The target was a thylakoid-associated protein from Nostocales.

Target sequence: MTEQELLEAMKLTIIARDWQGYLSFRRQLIALDPKFQSKMRAFYEELSDADLIAYADYFGFDQKLPNHIKEYLKIKEKAKQEERERLAQERTSAWETTIQSSKPILRKPSKD

Starting minibinder sequence: SRRRRRRRLYRRIKRILRRAKREGKSVDDVIREIAKDEELGPYFDYIMFAEGPEARELERLMA

Backbone model:
Amino acid sequence: MTEQELLEAMKLTIIARDWQGYLSFRRQLIALDPKFQSKMRAFYEELSDADLIAYADYFGFDQKLPNHIKEYLKIKEKAKQEERERLAQERTSAWETTIQSSKPILRKPSKD
Amino acid sequence: SRRRRRRRLYRRIKRILRRAKREGKSVDDVIREIAKDEELGPYFDYIMFAEGPEARELERLMA
């Protein structure tokens, strides 16, 4: 594949959220042109916000992103943290309910 | 945290560049090393495109 064909294929893998395909084409691009980064300006400039968000989320960074995308990632991370905390509270409450329910075997229930 | 992991990549690249400068490695060899690391590479590709304080710091380290 030519360099331009590899860059186009890499863009299509991002659209498809196919990260293993992305890395596979990227390996081929490195082998073809070890200095390929200098040719990626159009590649990044043509990504939609959604595609850039997905790229940054998968590869685990928030540096140098446009401010509106950084803000979206902050809100997303906060929501994930709140959901993790909510699920942990539900698991604790379910455990406490299970313990409370088993008390009738050993002693009288506290109060309905 | 996820945020702490996201900043880890920049610190790893800085360590690689500082080490390479101390060891007298060529800039091209260092760039190839970073590019081949599939955790660092996609991040590095983006940072160098974005041009800003981080890219300027990395370029200074490579000089």
């Amino acid at each position: 594949m030519t360099e331009q064909e590899l860059l186009e294929a890499m863009k299509l893998t991002i659209i498809a959220r196919d990260w293993q395909g992305y890395l596979s084409f990227r390996r081929q691009l490195i082998a073809l042109d070890p200095k390929f980064q200098s040719k990626m300006r159009a590649f990044y400039e043509e990504l939609s916000d959604a595609d850039l968000i997905a790229y940054a989320d998968y590869f685990g960074f928030d540096q140098k992103l446009p401010n509106h995308i950084k803000e979206y990632l902050k809100i997303k991370e906060k929501a994930k943290q709140e959901e993790r905390e909510r699920l942990a509270q539900e698991r604790t409450s379910a455990w406490e309910t299970t313990i409370q329910s088993s008390k009738p075997i050993l002693r009288k229930p506290s109060k309905d | 945290s996820r945020r702490r992991r996201r900043r880890r990549l920049y610190r790893r690249i800085k360590r690689i560049l500082r080490r390479a400068k101390r060891e007298g490695k060529s800039v091209d060899d260092v760039i190839r090393e970073i590019a081949k690391d599939e955790e660092l590479g996609p991040y590095f590709d983006y940072i160098m495109f974005a041009e800003g304080p981080e890219a300027r710091e990395l370029e200074r380290l490579m000089a």

Every structure described here, and every gain, loss or lack of effect, was estimated by computation rather than measured.

The first variant, R3P/D45E, left predicted affinity about where it started. Binder position 3 made no lasting contact as either residue. At 45, glutamate kept the aspartate's salt bridge to target R26 and its packing against target F36 and Y44, but lost the hydrogen bond to target Q37. Keeping the charge probably made the extra length tolerable.

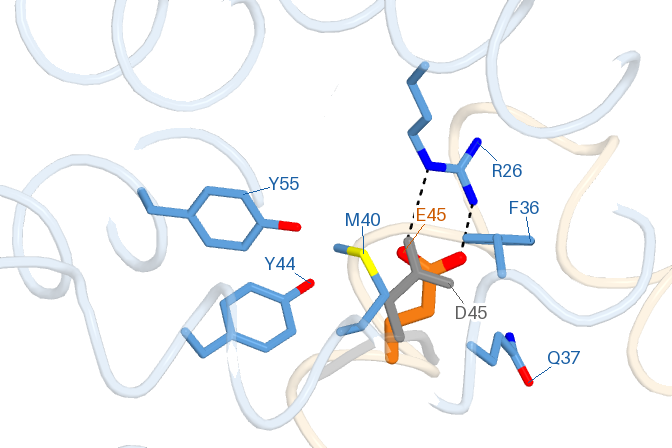
D45E near target R26, F36, Q37 and Y44, with the old side chain gray, the new one orange and target residues blue. These views use one predicted model apiece and draw its polar contacts as dashes; the text counts only contacts that most of the models share.

Y46H/E54R ranked far worse than the incumbent, still the starting design. Binder Y46 had nestled among target Y44, L52, Y55 and F61, whereas binder E54 had no stable partner. The variant could not be placed reliably, so it is only an inference that the smaller, more polar histidine suited this hydrophobic pocket poorly.

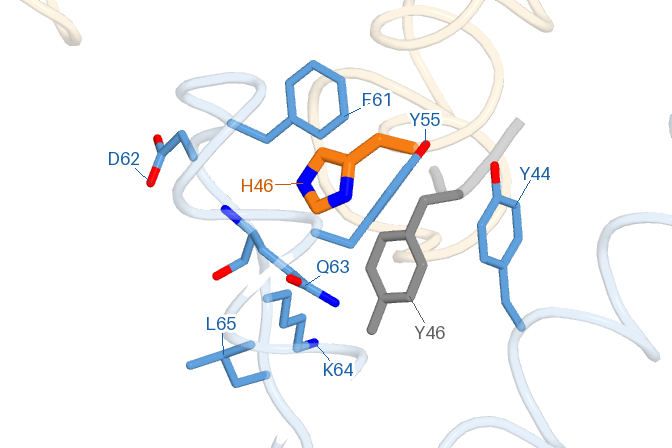
Y46H with target Y44, Y55 and F61.

R3K/A50E was predicted to be harmless, though no improvement. Both positions had been unengaged; now the lysine lay against target D62, while the glutamate touched target P66 and made a backbone hydrogen bond with target N67. Binder P42, D45 and Y46 each lost some packing, perhaps offsetting those additions.

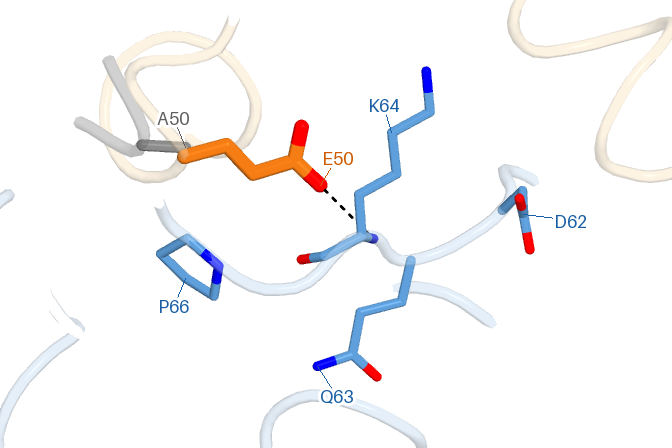
A50E beside target D62, Q63, K64 and P66.

With E38D/Y46N, predicted affinity fell sharply. The shorter acid at 38 retained the salt bridge to target R27. Asparagine at 46 held on to target F61 but gave up the tyrosine's contacts with target Y44, L52 and Y55, making the missing ring the likelier cause.

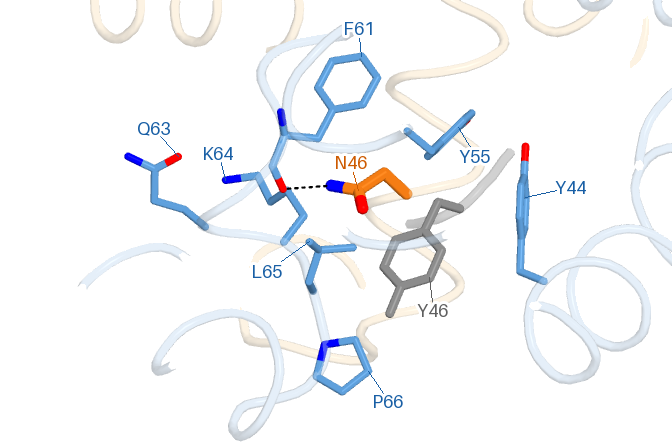
Y46N with target Y44, Y55 and F61.

R5K/E38Q was predicted to bind much more weakly. The lysine settled against target G60, which the arginine had only grazed. Glutamine at 38, however, lost the salt bridge to target R27 and scarcely reached either that residue or target L23. Since glutamine is close to glutamate in size, this suggested that the negative charge mattered.

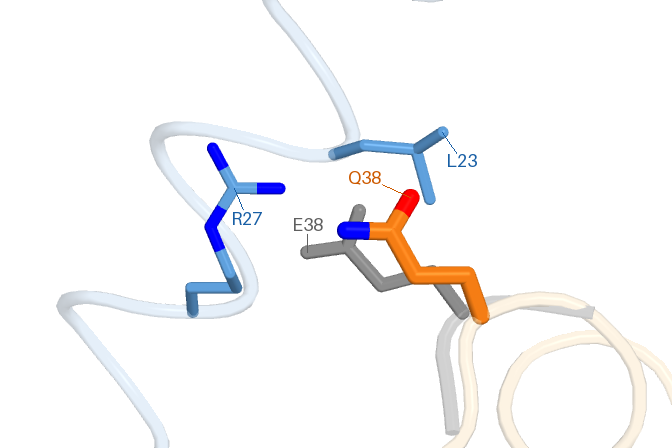
E38Q beside target L23 and R27.

The pair L9V/P42G ranked far worse and yielded no trustworthy model of the complex. Binder L9 had merely brushed target F59, while P42 had rested on target R26 and F59. Glycine would remove that packing and could loosen the binder's third helix, though neither replacement was tested alone.

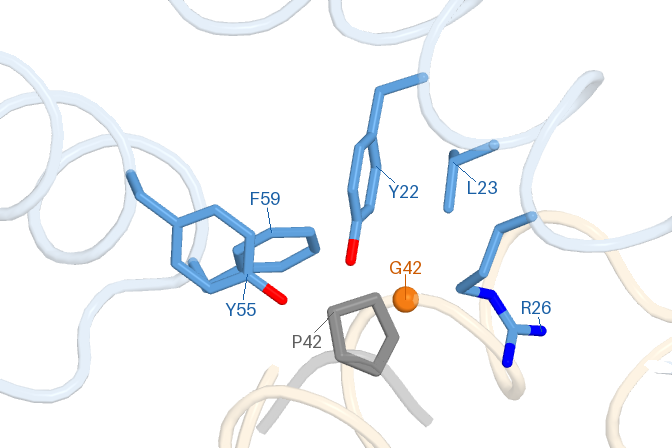
P42G with target R26, Y55 and F59.

A35L/F49D was predicted to be very harmful, and its binding mode was uncertain. Binder A35 had sat against target F36 with its backbone bonded to target R26, where leucine might not fit. Binder F49 had covered target R41 and Y44, a surface that aspartate could hardly match. Either replacement could have been responsible.

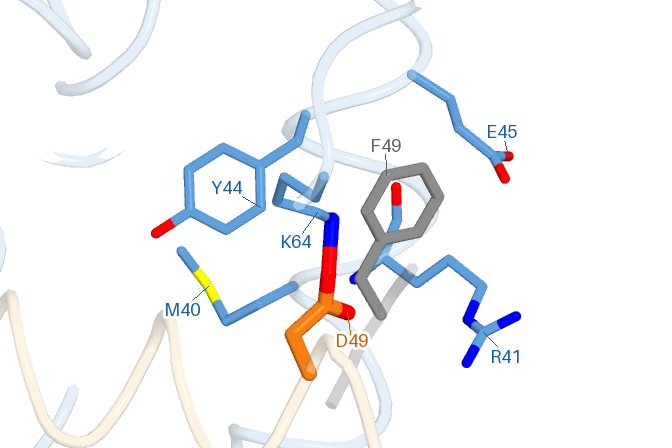
F49D near target R41, Y44 and E45.

Predicted affinity rose with I31V/F49Y, which became the incumbent. Valine, like isoleucine, only skimmed target Q37. Tyrosine preserved the ring's packing on target R41 and Y44 and extended it to target E45, while binder K36 picked up target I30. The added reach at 49 was a plausible, though not isolated, source of the gain.

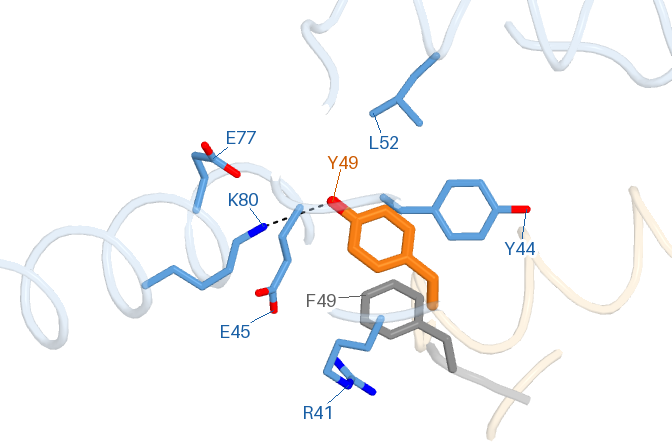
F49Y with target R41, Y44, E45 and L52.

Against this new incumbent, P42I/D45N ranked worse. Isoleucine added packing on target R26 and F61 but lacked the proline's backbone hydrogen bond to target Y55. Asparagine reduced the salt bridge with target R26 to a neutral hydrogen bond, and binder A35 lost its bond to the same arginine. Removing the charge may have outweighed the extra packing.

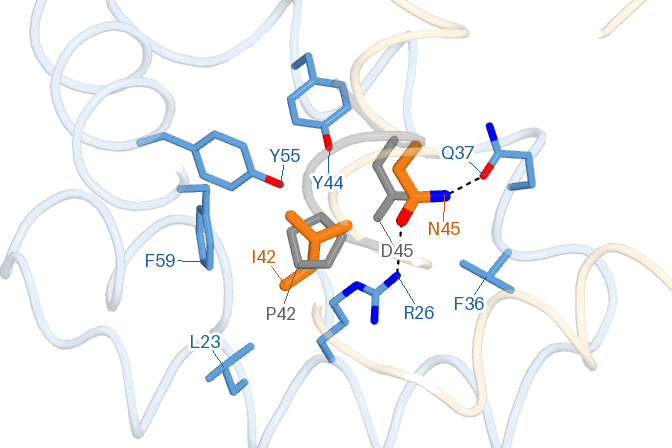
D45N and P42I with target R26, Q37, Y44 and F59.

P42I/A50L was predicted to bind more tightly and was carried forward. With binder D45 intact, isoleucine spread across target Y22, L23, R26, F59 and F61. Leucine reached target K64, L65 and P66, a loop that the alanine had left untouched. Both added nonpolar contact, so the credit could not be divided, but the result cast further suspicion on D45N in the preceding variant.

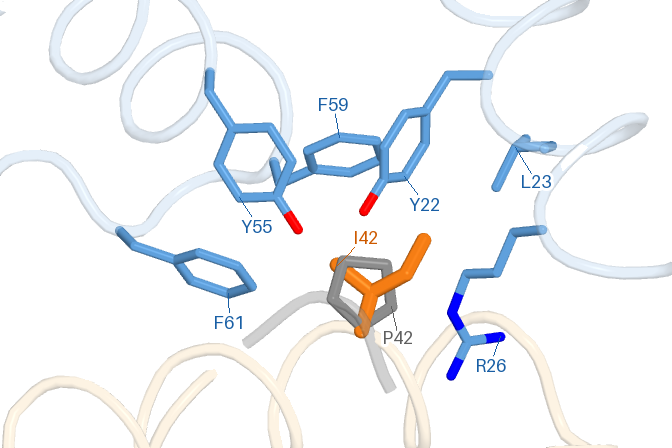
P42I among target Y22, L23, R26, F59 and F61.

G41P/Y46F lowered predicted affinity. Proline touched target I30 and F36, but the backbone hydrogen bonds from binder positions 41 and 35 to target R26 disappeared. Phenylalanine stayed in the aromatic pocket yet lacked the tyrosine's hydrogen bond to the backbone of target K64. The new packing apparently did not repay these polar losses.

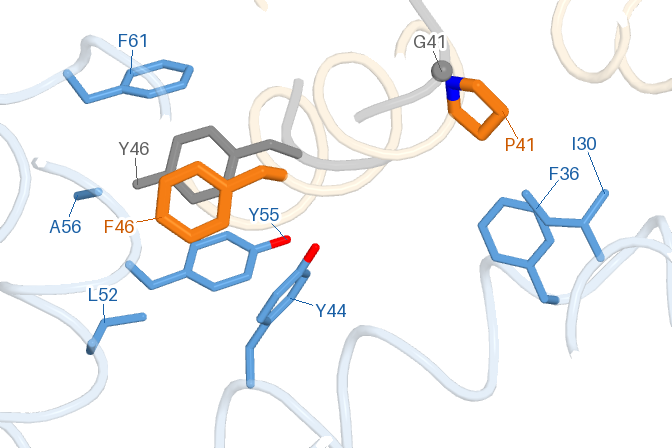
Y46F and G41P with target I30, F36, Y44, Y55 and F61.

For I42L/D45L, predicted affinity dropped steeply, and no dependable arrangement of the two chains emerged. The incumbent's I42 and D45 had both engaged target R26, by packing and by charge respectively. Leucine at 45 would deprive that arginine of its counter-charge, although the altered shape at 42 may also have contributed.

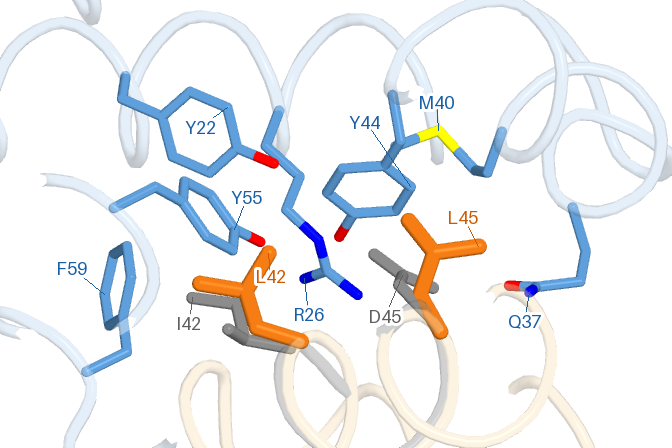
D45L and I42L laid onto the incumbent's pose, with target Y22, R26, Y44 and F59.

R5I/R32M ranked level with the incumbent and was not kept. The arginines at 5 and 32 had hydrogen-bonded to the backbones of target F59 and I30, respectively. Isoleucine found no steady partner, while methionine lay across target I30, P34 and F36. Neither hydrogen bond seemed essential.

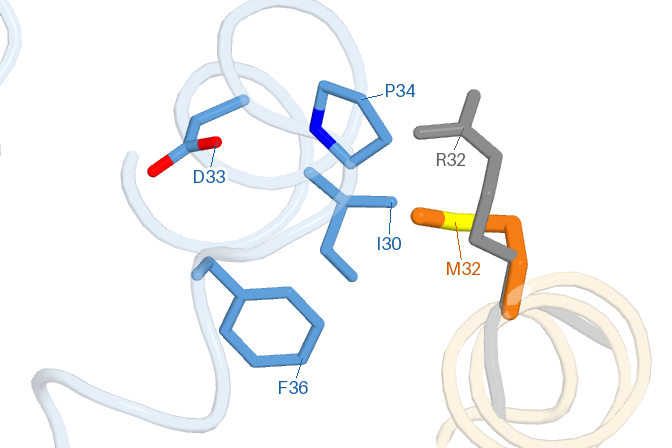
R32M beside target I30, P34 and F36.

R5K/D28I made little difference to predicted affinity. Lysine dropped the bond to target F59, and isoleucine traded a salt bridge with target K35 for packing on target P34 and K35. Tolerance of R5K here pointed to E38Q as the damaging half of the earlier R5K/E38Q pair.

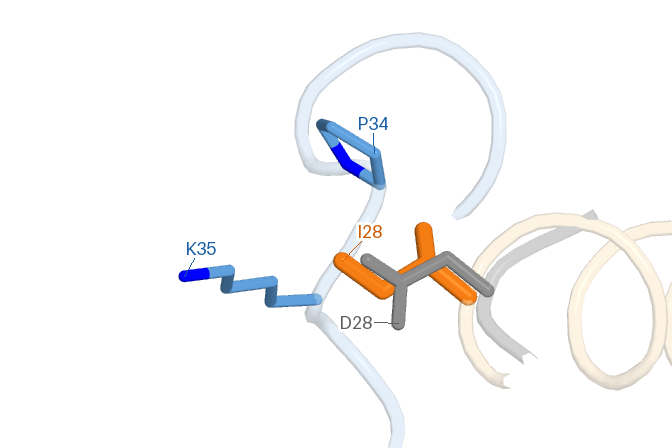
D28I beside target P34 and K35.

E38V/G41E was predicted to bind far more weakly. The binder shifted, with valine now touching target I30 and the new glutamate lying on target I30 and F36. Gone were the salt bridge to target R27 and the backbone bonds from positions 35 and 41 to target R26. An acid at 41 evidently could not stand in for the one at 38.

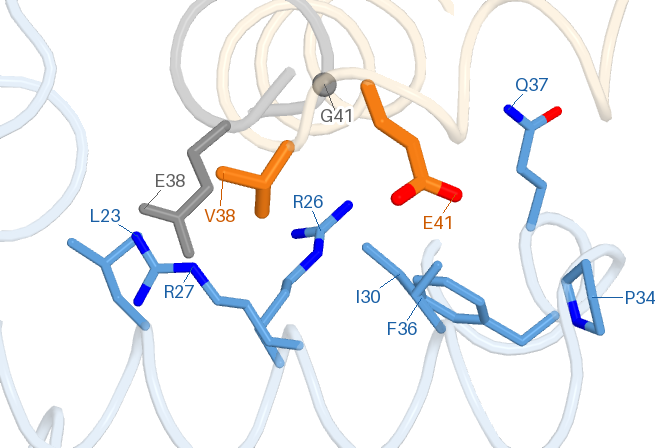
E38V and G41E with target R26, R27, I30 and F36.

The replacements R2A/I42V were predicted to be harmless, leaving the incumbent in place. Alanine forfeited salt bridges to target D57 and D62, while valine kept target R26, F59 and F61 but no longer reached target Y22 and L23. The contacts did not explain why these losses cost so little.

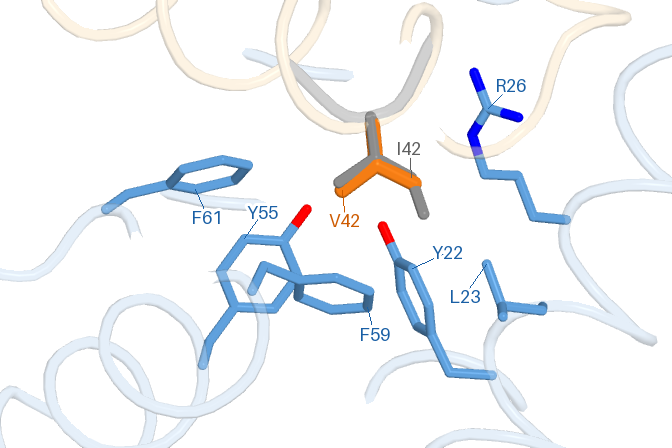
I42V with target Y22, L23, R26, F59 and F61.

R3Q/D45E ranked about the same as the incumbent. Glutamine lost the arginine's hydrogen bond to target Q63. Glutamate again maintained the salt bridge to target R26 despite some lost contacts nearby, supporting the idea that charge mattered more than length at 45.

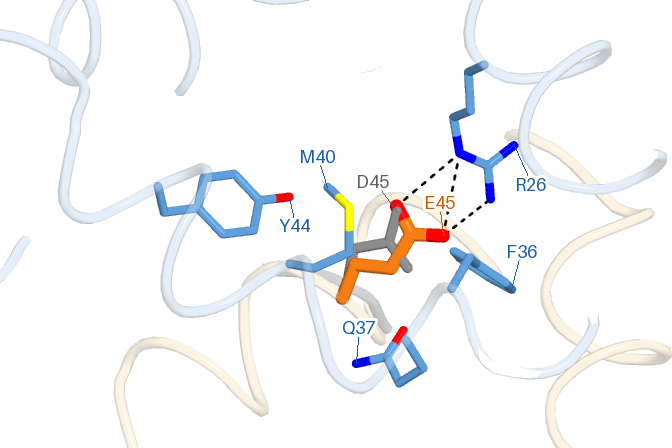
D45E near target R26, F36, Q37 and Y44.

Y46W/L50V raised predicted affinity and became the incumbent. Tryptophan retained the tyrosine's packing on target Y44, Y55 and F61, added target L52, A56, L65 and P66, and still hydrogen-bonded to the backbone of target K64. Valine touched the same loop residues as leucine. The larger ring, which also carries a hydrogen-bond donor, was therefore the likelier contributor, though it was not tested alone.

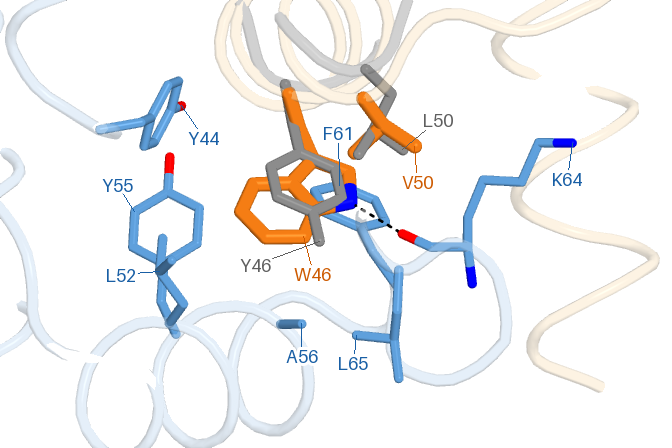
Y46W and L50V with target Y44, L52, Y55, A56, F61, K64 and L65.

That variant was the best overall. It carried I31V/P42I/Y46W/F49Y/A50V relative to the starting design, ranked far better than it, and had a confidently predicted interface.

Final sequence: SRRRRRRRLYRRIKRILRRAKREGKSVDDVVREIAKDEELGIYFDWIMYVEGPEARELERLMA

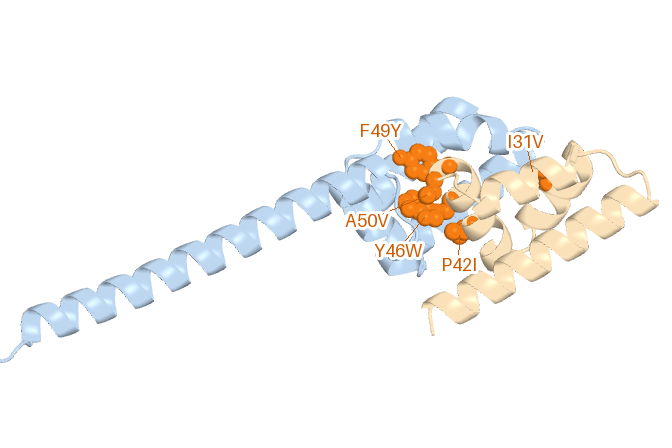
The final complex, with the target pale blue, the binder pale orange and side chains that differ from the start as orange spheres.

The predictions favored a binder whose third helix combined acidic anchors with hydrophobic packing. They preferred acids at binder positions 38 and 45, facing target R27 and R26, with either aspartate or glutamate serving at 45. Position 46 did best with a large aromatic able to fill the pocket around target Y44, Y55 and F61 and donate a hydrogen bond. The better designs also had tyrosine at 49 against target R41 and Y44, isoleucine or valine at 42 against target F59 and F61, and leucine or valine at 50 on the target's K64 to P66 loop. Binder positions 2, 3, 5, 28 and 32 appeared permissive.

Because replacements came in pairs, the warnings remain inferences. The predictions argued against neutralizing 38 or 45, putting small polar residues at 46 or 49, placing glycine at 42, or enlarging binder A35 and G41, whose backbones held target R26.